# Fitting a nanobody to a cadherin domain

A protein surface that mixes oily and polar groups poses a double problem: a binder must cover the hydrocarbon without stranding polar atoms away from water. The site on this cadherin domain of human cadherin-related family member 1 was such a mixture, with leucines, prolines and aromatic rings among polar residues on strands and loops.

Target sequence: DSLYYVARIPENAPGGSSVVAVTAVDPDTGPWGEVKYSTYGTGADLFLIHPSTGLIYTQPWASLDAEATARYNFYVKAEDMEGKYSVAEVFITLLDVNDHPPQF

Starting nanobody: EVQLQASGGGFVQPGGSLRLSCAASGSTSNILYMGWFRQAPGKEREFVSAISSKEGGSSYYADSVKGRFTISRDNSKNTVYLQMNSLRAEDTATYYCAPTLFDRDGGPYMYWGQGTQVTVSS

A model of the two together, with the target as the first chain:
């Protein structure tokens, strides 16, 4: 339920790491009112989205490098059973790390 | 449960071509991507290529194989192919196909099958 999402992850995050959750609300409730999430856009190649929960992860095979590409952006589509959809944009910034543990 | 059968490996001279196949059976509806990986002796397994399970979906390639390898999918046979052209000695490895799946409550994981040997030598 946002037009865009922003996340920061360390460049050394392992494959399969969680990044950010997106949420679309379908005002129609019931078995046919569920939404299915997918990604598109050239920046989406190293990420994937859980089709039901909207959680975005790095691909299990991804090798991220902030010096090569520090920022990614791509689109998320939320589509209902009838093919109606909405779109949000996701912006991901890689944090350059010097072999230090992640800080919260 | 998903069962995977990788095939099509063999011996080929440098510059030659091979086509690998990965047939999936069982509970395939939860597969998000099908990937090819390879492992040469004494090296870690490395990513080669992946294709989305959705019709018309995206393909991705490691930089070392772009322009030489092509991944494709035949939905009617539930099979993914890797066309390997302009093969080089450094492409010698055991090639594995692996799906990317989600656990019901968790993040993505991959499932590994038997590999098929590709040897590029004069």
């Amino acid at each position: 339920d946002s037009l865009y999402y922003v996340a920061r992850i360390p460049e050394n995050a392992p494959g399969g790491s969680s990044v950010v959750a997106v949420t679309a609300v379908d005002p129609d409730t019931g078995p046919w009112g569920e939404v299915k999430y997918s990604t598109y856009g050239t920046g989406a190649d190293l990420f994937l989205i859980h089709p039901s929960t909207g959680l975005i992860y790095t691909q299990p095979w991804a090798s991220l490098d902030a010096e090569a590409t520090a920022r990614y952006n791509f689109y998320v589509k939320a589509e209902d059973m009838e093919g109606k959809y909405s779109v949000a944009e996701v912006f991901i910034t890689l944090l350059d790390v010097n072999d230090h543990p992640p800080q919260f | 449960e998903v069962q995977l059968q990788a095939s099509g490996g063999g011996f080929v001279q440098p510059g030659g071509s091979l086509r690998l196949s990965c047939a999936a059976s069982g509970s395939t509806s939860n597969i998000l991507y099908m990937g090819w990986f390879r492992q040469a002796p004494g090296k870690e397994r490395e990513f080669v290529s992946a294709i989305s399970s959705k019709e018309g979906g995206s393909s991705y390639y490691a930089d070392s194989v772009k322009g030489r390898f092509t991944i494709s999918r035949d939905n009617s046979k539930n099979t993914v192919y890797l066309q390997m052209n302009s093969l080089r000695a450094e492409d010698t490895a055991t090639y594995y196909c692996a799906p990317t799946l989600f656990d019901r409550d968790g993040g993505p994981y991959m499932y590994w099958g038997q590999g098929t040997q590709v040897t590029v030598s004069s």

Numbering ran sequentially along each chain, following no antibody scheme. All structures and rankings reflected a prediction model's assessment of the interface, not laboratory measurement.

Initially, the nanobody's third binding loop, CDR3, covered target strand residues Leu48, Ile49, His50 and Tyr57, along with loop residues Gly16, Pro51 and Pro60. Binder Tyr33, Phe37, Phe47 and Ala50 gathered around target Trp61, while binder Tyr60 met target Asp45 and Leu46. Each candidate was made from, and compared with, the best design so far, called the parent.

## Phenylalanine 102 to tyrosine, proline 108 to valine

In CDR3, Phe102 lay against target Leu48, Ile49, His50, Pro51 and Tyr57, and Pro108 against target Gly16, Leu48, Tyr57 and Pro60. The candidate ranked worse and could not be placed reliably on the target. Burying a hydroxyl or losing proline's rigidity may have been responsible.

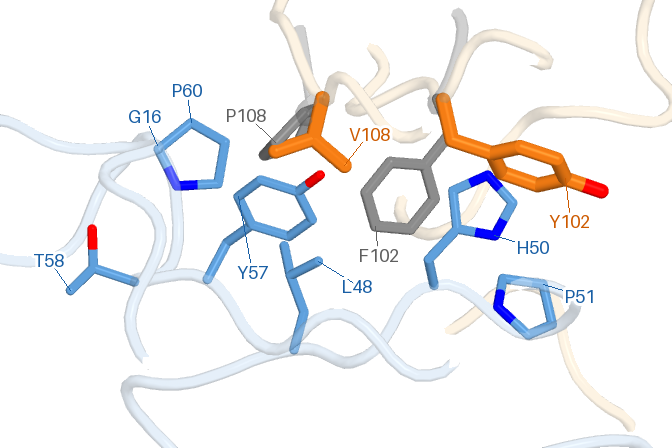
Phenylalanine 102 to tyrosine and proline 108 to valine near target Leu48, Tyr57 and Pro60, with old side chains gray, new ones orange and target residues blue. Each close-up shows one of several predicted models, with close polar atoms joined by dashes; the description keeps to bonds found in a majority of the models.

## Tyrosine 33 to tryptophan, serine 52 to asparagine

Tyr33 in CDR1 touched target Gln59 and Trp61, whereas Ser52 in CDR2 had no consistent partner. This pair ranked better and became the parent.

Trp33 kept both contacts and added target Asp45, while Asn52 remained unengaged. Elsewhere, the backbone of binder Asp103 gained a hydrogen bond to target His50. The broader indole ring probably helped by covering more surface, although that edit was not tested alone.

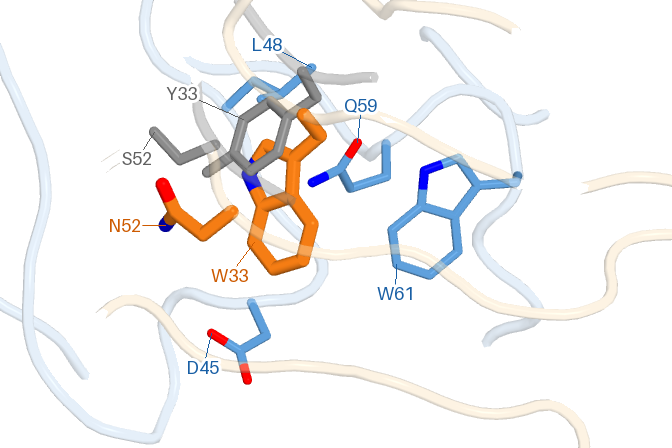
Tyrosine 33 to tryptophan and serine 52 to asparagine, with target Asp45, Gln59 and Trp61.

## Threonine 100 to asparagine, phenylalanine 102 to methionine, glycine 106 to alanine

Within CDR3, Thr100 rested on target Pro60, Phe102 covered the strands, and Gly106 grazed target His50 and Tyr57. The result ranked far worse, with no dependable binding geometry. Flexible methionine may have substituted poorly for a flat ring, and asparagine lacked threonine's methyl group for packing.

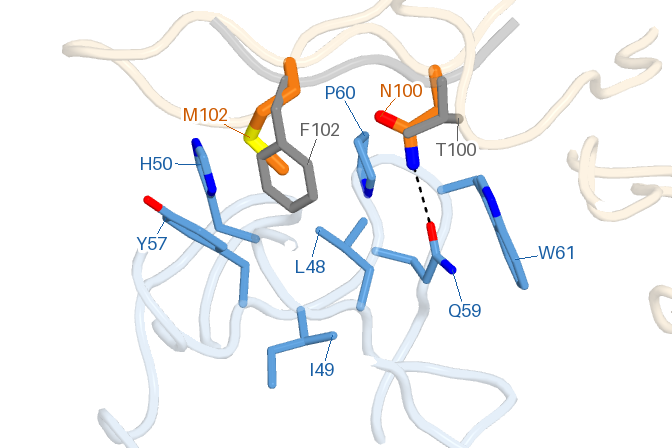
Threonine 100 to asparagine and phenylalanine 102 to methionine near target Leu48, Tyr57 and Pro60.

## Phenylalanine 102 to leucine, aspartate 105 to tyrosine, proline 108 to leucine

Binder Phe102 and Pro108 shared target Leu48 and Tyr57, while Asp105 only brushed target His50. Together these CDR3 edits ranked far worse, and no clear complex emerged. Both leucines preserved oily character, so shape or loop stiffness may have mattered beyond hydrophobicity.

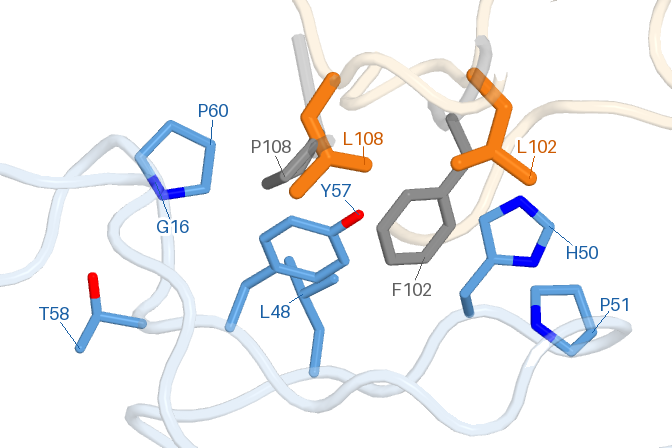
Phenylalanine 102 and proline 108, each to leucine, near target Leu48 and Tyr57.

## Phenylalanine 102 to tyrosine, glycine 107 to tyrosine

Binder Phe102 occupied the patch around target Leu48 and His50, and Gly107 skimmed target Tyr57. With two new tyrosines in CDR3, the candidate ranked far worse. Its contacts were uncertain, but the extra hydroxyl at 102 or the bulk at 107 could have displaced the loop.

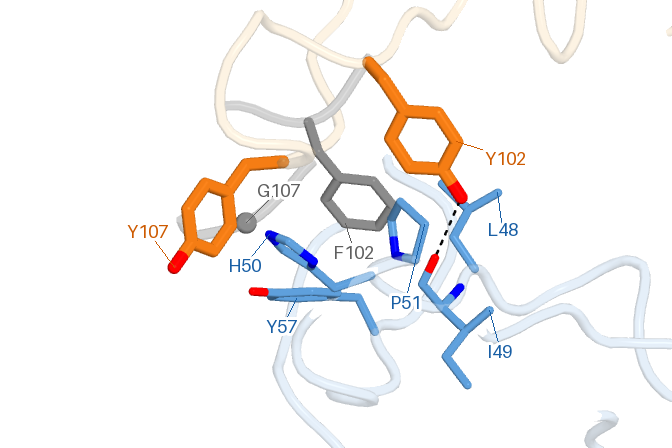
Phenylalanine 102 and glycine 107, each to tyrosine, beside target His50 and Tyr57.

## Phenylalanine 102 to alanine, methionine 110 to tyrosine

In the parent's CDR3, Phe102 lay across the strands and Met110 touched target Pro60 and Trp61. This combination ranked far worse and lacked a reliable placement. Alanine presumably left a gap where the ring had been, while rigid tyrosine may have crowded the target loop.

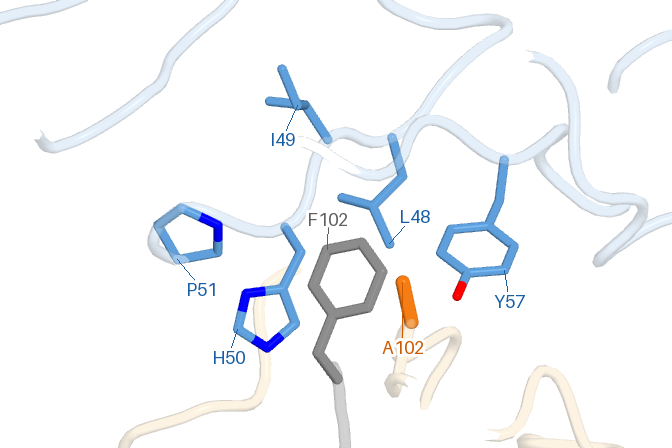
Phenylalanine 102 to alanine beside target Leu48, His50 and Tyr57.

## Leucine 32 to alanine, serine 58 to lysine, phenylalanine 102 to tyrosine

Leu32 in CDR1 joined Phe102 on target Leu48, and Ser58 in CDR2 hydrogen-bonded to target Asp45. The candidate ranked far worse. No trustworthy arrangement showed whether lysine reached the aspartate; any charge attraction was perhaps outweighed by disturbed packing on the strands.

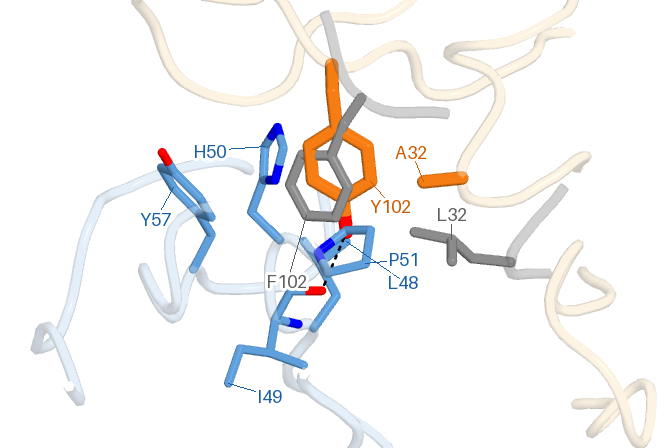
Leucine 32 to alanine and phenylalanine 102 to tyrosine near target Leu48 and Pro51.

## Tryptophan 33 to phenylalanine, methionine 110 to threonine

Binder Trp33 spanned target Asp45, Gln59 and Trp61, and Met110 met target Pro60 and Trp61. Shrinking both gave a candidate that ranked far worse, its position unresolved. The edits may have removed too much cover from the target's tryptophan.

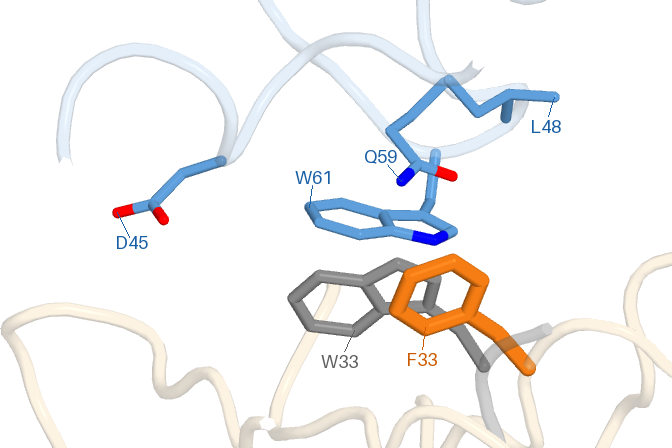
Tryptophan 33 to phenylalanine beside target Asp45, Gln59 and Trp61.

## Leucine 32 to tyrosine, serine 58 to tyrosine, phenylalanine 102 to leucine

Binder Leu32 touched target Leu48, Ser58 bonded to target Asp45, and Phe102 reached across the strands to target Tyr57. This candidate ranked worse.

Tyr32 met target Pro51 instead of Leu48. Tyr58 lost the hydrogen bond and merely grazed target Tyr40, Gly41 and Asp45, while Leu102 retained only target Leu48 and His50. Target Asp45 also exchanged binder Trp33 for Tyr60. Reduced coverage of the strands was a plausible cost.

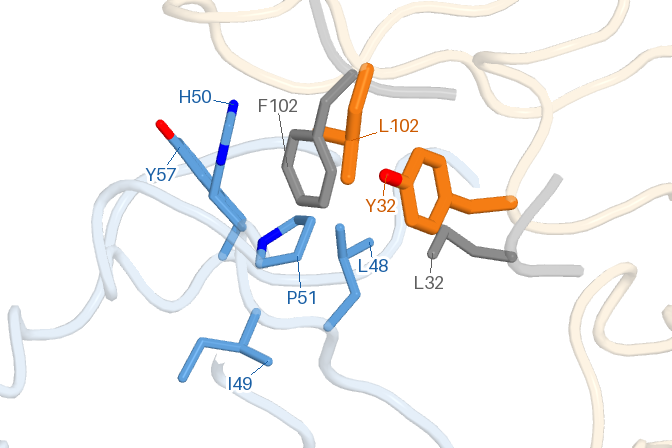
Leucine 32 to tyrosine and phenylalanine 102 to leucine near target Leu48, His50 and Pro51.

## Glutamate 55 to aspartate, glycine 107 to valine, methionine 110 to leucine

Glu55 in CDR2 had no lasting contact. In CDR3, Gly107 brushed target Tyr57, and Met110 lay on target Pro60 and Trp61. The candidate ranked better, and all three edits were carried forward.

Asp55 stayed unengaged, Val107 still only brushed target Tyr57, and Leu110 kept target Pro60 alone. The backbone of binder Gly106 gained a hydrogen bond to target Tyr57, and binder Tyr60 regained target Asp45. Meanwhile, binder Asp103 and Arg104 lost backbone bonds to target His50, and Leu32 eased off target Leu48. CDR3 may have settled differently, but these exchanges did not single out a cause.

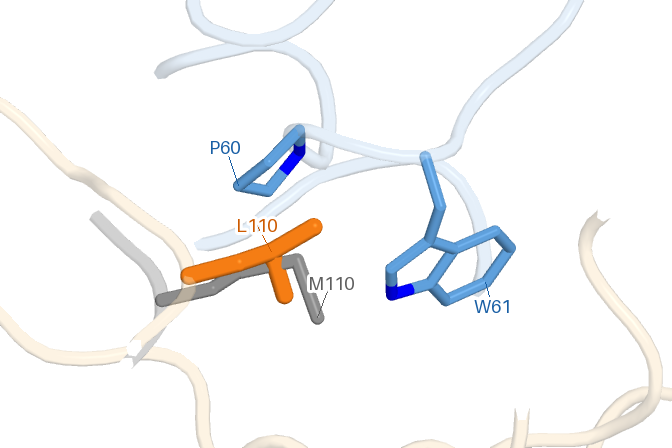
Methionine 110 to leucine beside target Pro60 and Trp61.

## Tryptophan 33 to phenylalanine, alanine 50 to aspartate, valine 107 to leucine

Binder Trp33 contacted target Asp45, Gln59 and Trp61, the last shared with Ala50 in CDR2. Val107 lightly touched target Tyr57. The candidate ranked about the same, so the parent was retained.

Phe33 only skimmed target Leu48 and Gln59, and binder Ser58 lost its hydrogen bond. However, Asp50 hydrogen-bonded to target Trp61, presumably through the indole NH, and Leu107 packed against target Tyr57. Gains and losses appeared to cancel.

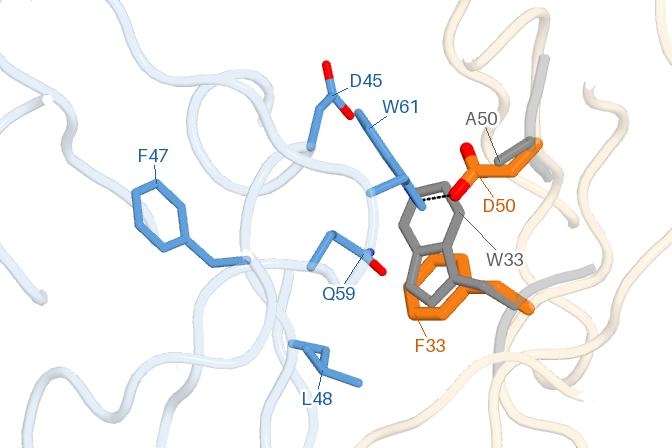
Tryptophan 33 to phenylalanine and alanine 50 to aspartate near target Gln59 and Trp61.

## Serine 58 to methionine, phenylalanine 102 to glycine

Binder Ser58 bonded to target Asp45, and Phe102 now covered target Leu48, His50, Pro51 and Tyr57. The pair ranked far worse, yielding no convincing complex. Glycine removed the ring and probably loosened CDR3, while methionine offered no hydroxyl to the aspartate.

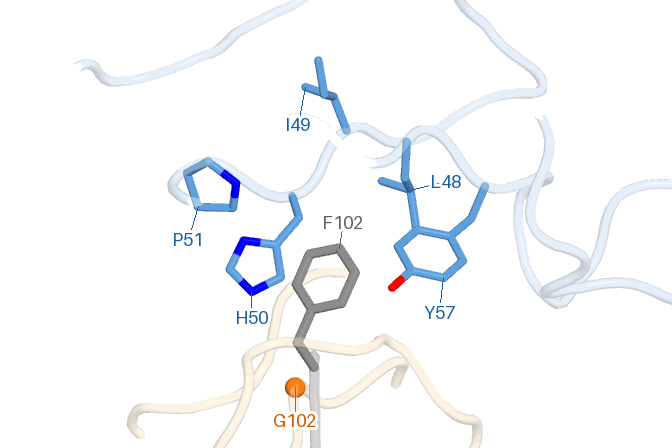
Phenylalanine 102 to glycine near target Leu48, His50 and Tyr57.

## Serine 58 to threonine, glycine 106 to tyrosine

Both binder residues made hydrogen bonds, Ser58 to target Asp45 and Gly106 through its backbone to target Tyr57. The edited design ranked worse. Tyr106 preserved its bond and added packing on target His50 and Thr53, but Thr58 had no stable contact. The added surface apparently failed to offset either that loss or strain from replacing a loop glycine.

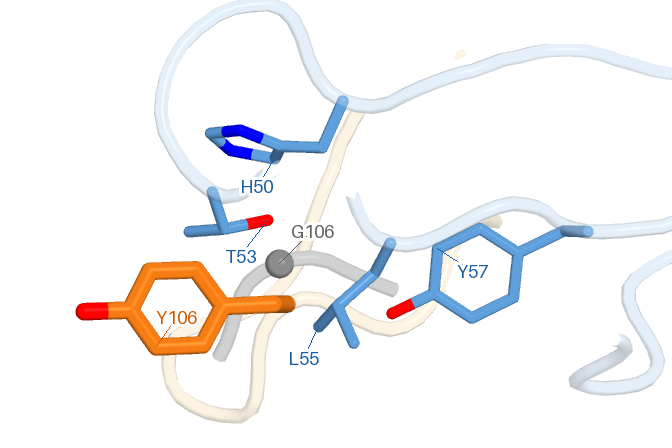
Glycine 106 to tyrosine beside target His50, Thr53 and Tyr57.

## Tryptophan 33 to asparagine, glycine 106 to isoleucine, proline 108 to tyrosine

Binder Trp33 covered target Asp45, Gln59 and Trp61, while Gly106 and Pro108 engaged target Tyr57. This candidate ranked far worse and could not be positioned with confidence. It gave up a broad ring and two residues that likely shaped CDR3.

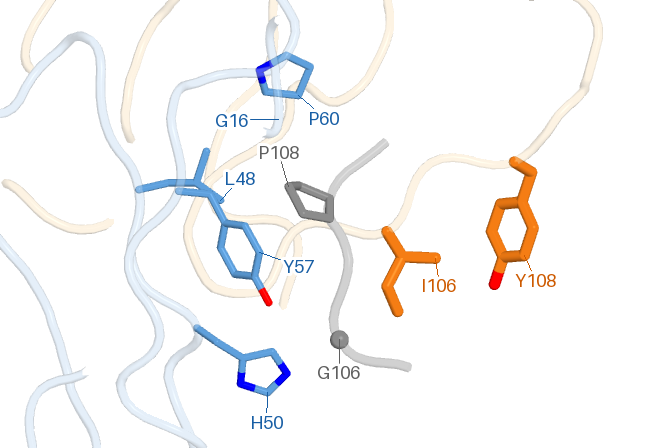
Glycine 106 to isoleucine and proline 108 to tyrosine, overlaid on the parent's pose near target His50 and Tyr57.

## Leucine 32 to isoleucine, tryptophan 33 to phenylalanine, phenylalanine 102 to tyrosine

Binder Leu32 grazed target Leu48 and Ile49, Trp33 bridged target Asp45 and Trp61, and Phe102 sat on the strands. The three edits together ranked worse.

Ile32 packed on target Leu48, but Phe33 lost target Asp45. Tyr102 hydrogen-bonded to the backbone of target Ile49 and gave up Tyr57, against which binder Val107 now rested. Binder Ser58 lost its bond, and Tyr60 left target Leu46. The new hydrogen bond seemingly could not repay these scattered losses.

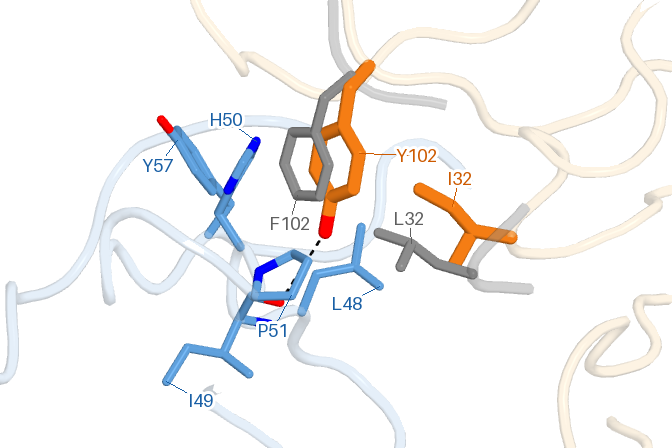
Leucine 32 to isoleucine and phenylalanine 102 to tyrosine near target Leu48, Ile49 and Tyr57.

## Tryptophan 33 to phenylalanine

The indole of binder Trp33 touched target Asp45, Gln59 and Trp61. On its own, this edit ranked worse. Phe33 kept only Gln59, and binder Ser58 lost its bond to target Asp45. This isolated the preference for tryptophan, probably a matter of reach, and suggested that Asp50, Leu107 or both had earlier compensated for the smaller ring.

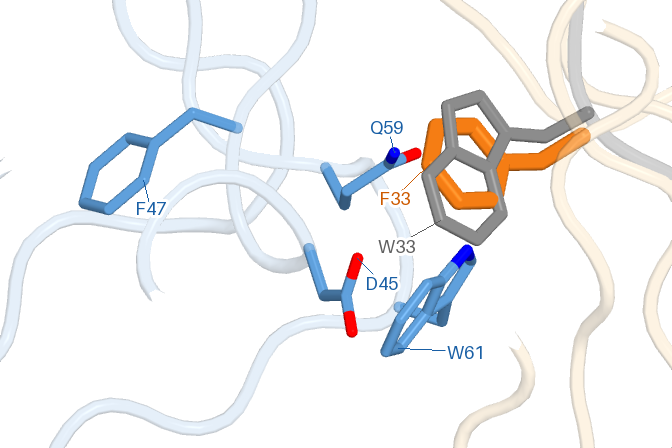
Tryptophan 33 to phenylalanine with target Asp45, Gln59 and Trp61.

## Serine 58 to asparagine, phenylalanine 102 to glycine, leucine 110 to isoleucine

Binder Ser58 bonded to target Asp45, Phe102 covered the strands, and Leu110 rested on target Pro60. The candidate ranked far worse, leaving no reliable contacts to inspect. Removing the phenyl ring was the likeliest cause, though the milder edits could have contributed.

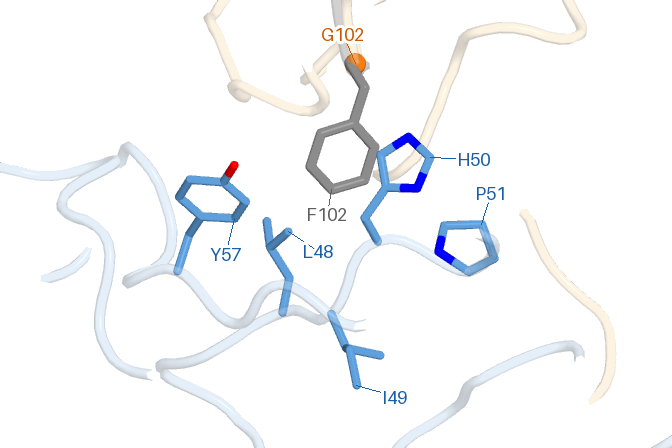
Phenylalanine 102 to glycine beside target Leu48, Pro51 and Tyr57.

## Leucine 32 to phenylalanine

Leu32 in CDR1 made only glancing contact with target Leu48 and Ile49. This single edit ranked better and was kept. Phe32 packed against target Leu48 and Pro51, probably extending the nonpolar cover supplied by binder Phe102. Binder Ser58 and Tyr60 both lost their interactions with target Asp45, suggesting that neither interaction was essential.

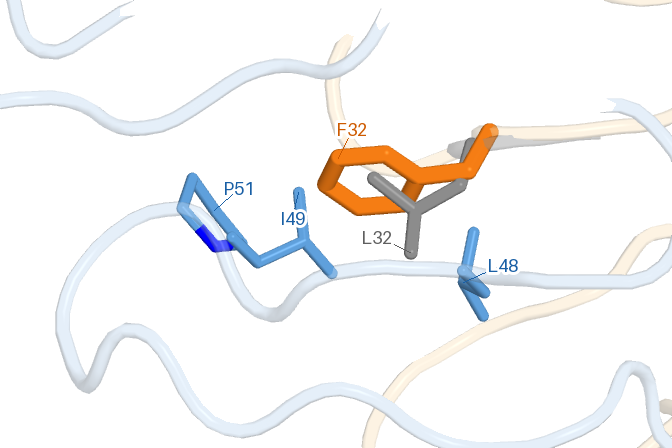
Leucine 32 to phenylalanine near target Leu48, Ile49 and Pro51.

## The resulting design

The best design carried leucine 32 to phenylalanine, tyrosine 33 to tryptophan, serine 52 to asparagine, glutamate 55 to aspartate, glycine 107 to valine and methionine 110 to leucine. It ranked far better than the start, with moderate confidence in its predicted interface.

Final sequence: EVQLQASGGGFVQPGGSLRLSCAASGSTSNIFWMGWFRQAPGKEREFVSAINSKDGGSSYYADSVKGRFTISRDNSKNTVYLQMNSLRAEDTATYYCAPTLFDRDGVPYLYWGQGTQVTVSS

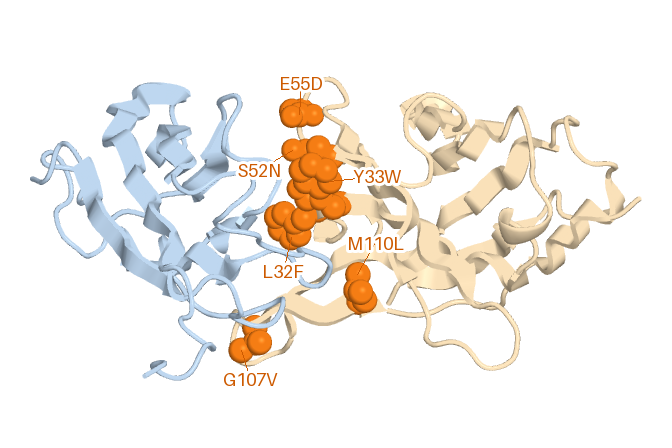
The final complex, with the target pale blue, the binder pale orange and side chains differing from the start as orange spheres.

## What the predictions favored

The predictions favored aromatic cover over two target patches. Around target Leu48 and Pro51, this meant phenylalanines at binder positions 32 and 102, the latter also reaching His50 and Tyr57. Around target Trp61, it meant tryptophan at binder position 33, supported by Ala50 and framework residues Phe37, Phe47 and Tyr60. Binder Thr100, Pro108 and Leu110 supplied compact packing on target Pro60, while the backbone of Gly106 bonded to target Tyr57.

The changes to avoid were shrinking binder Trp33 without compensation and replacing Phe102, Gly106 or Pro108. Every candidate altering one of those CDR3 residues ranked worse, although always with accompanying edits. Overall, the predictions favored well-fitted rings and a preserved loop shape more consistently than any individual hydrogen bond.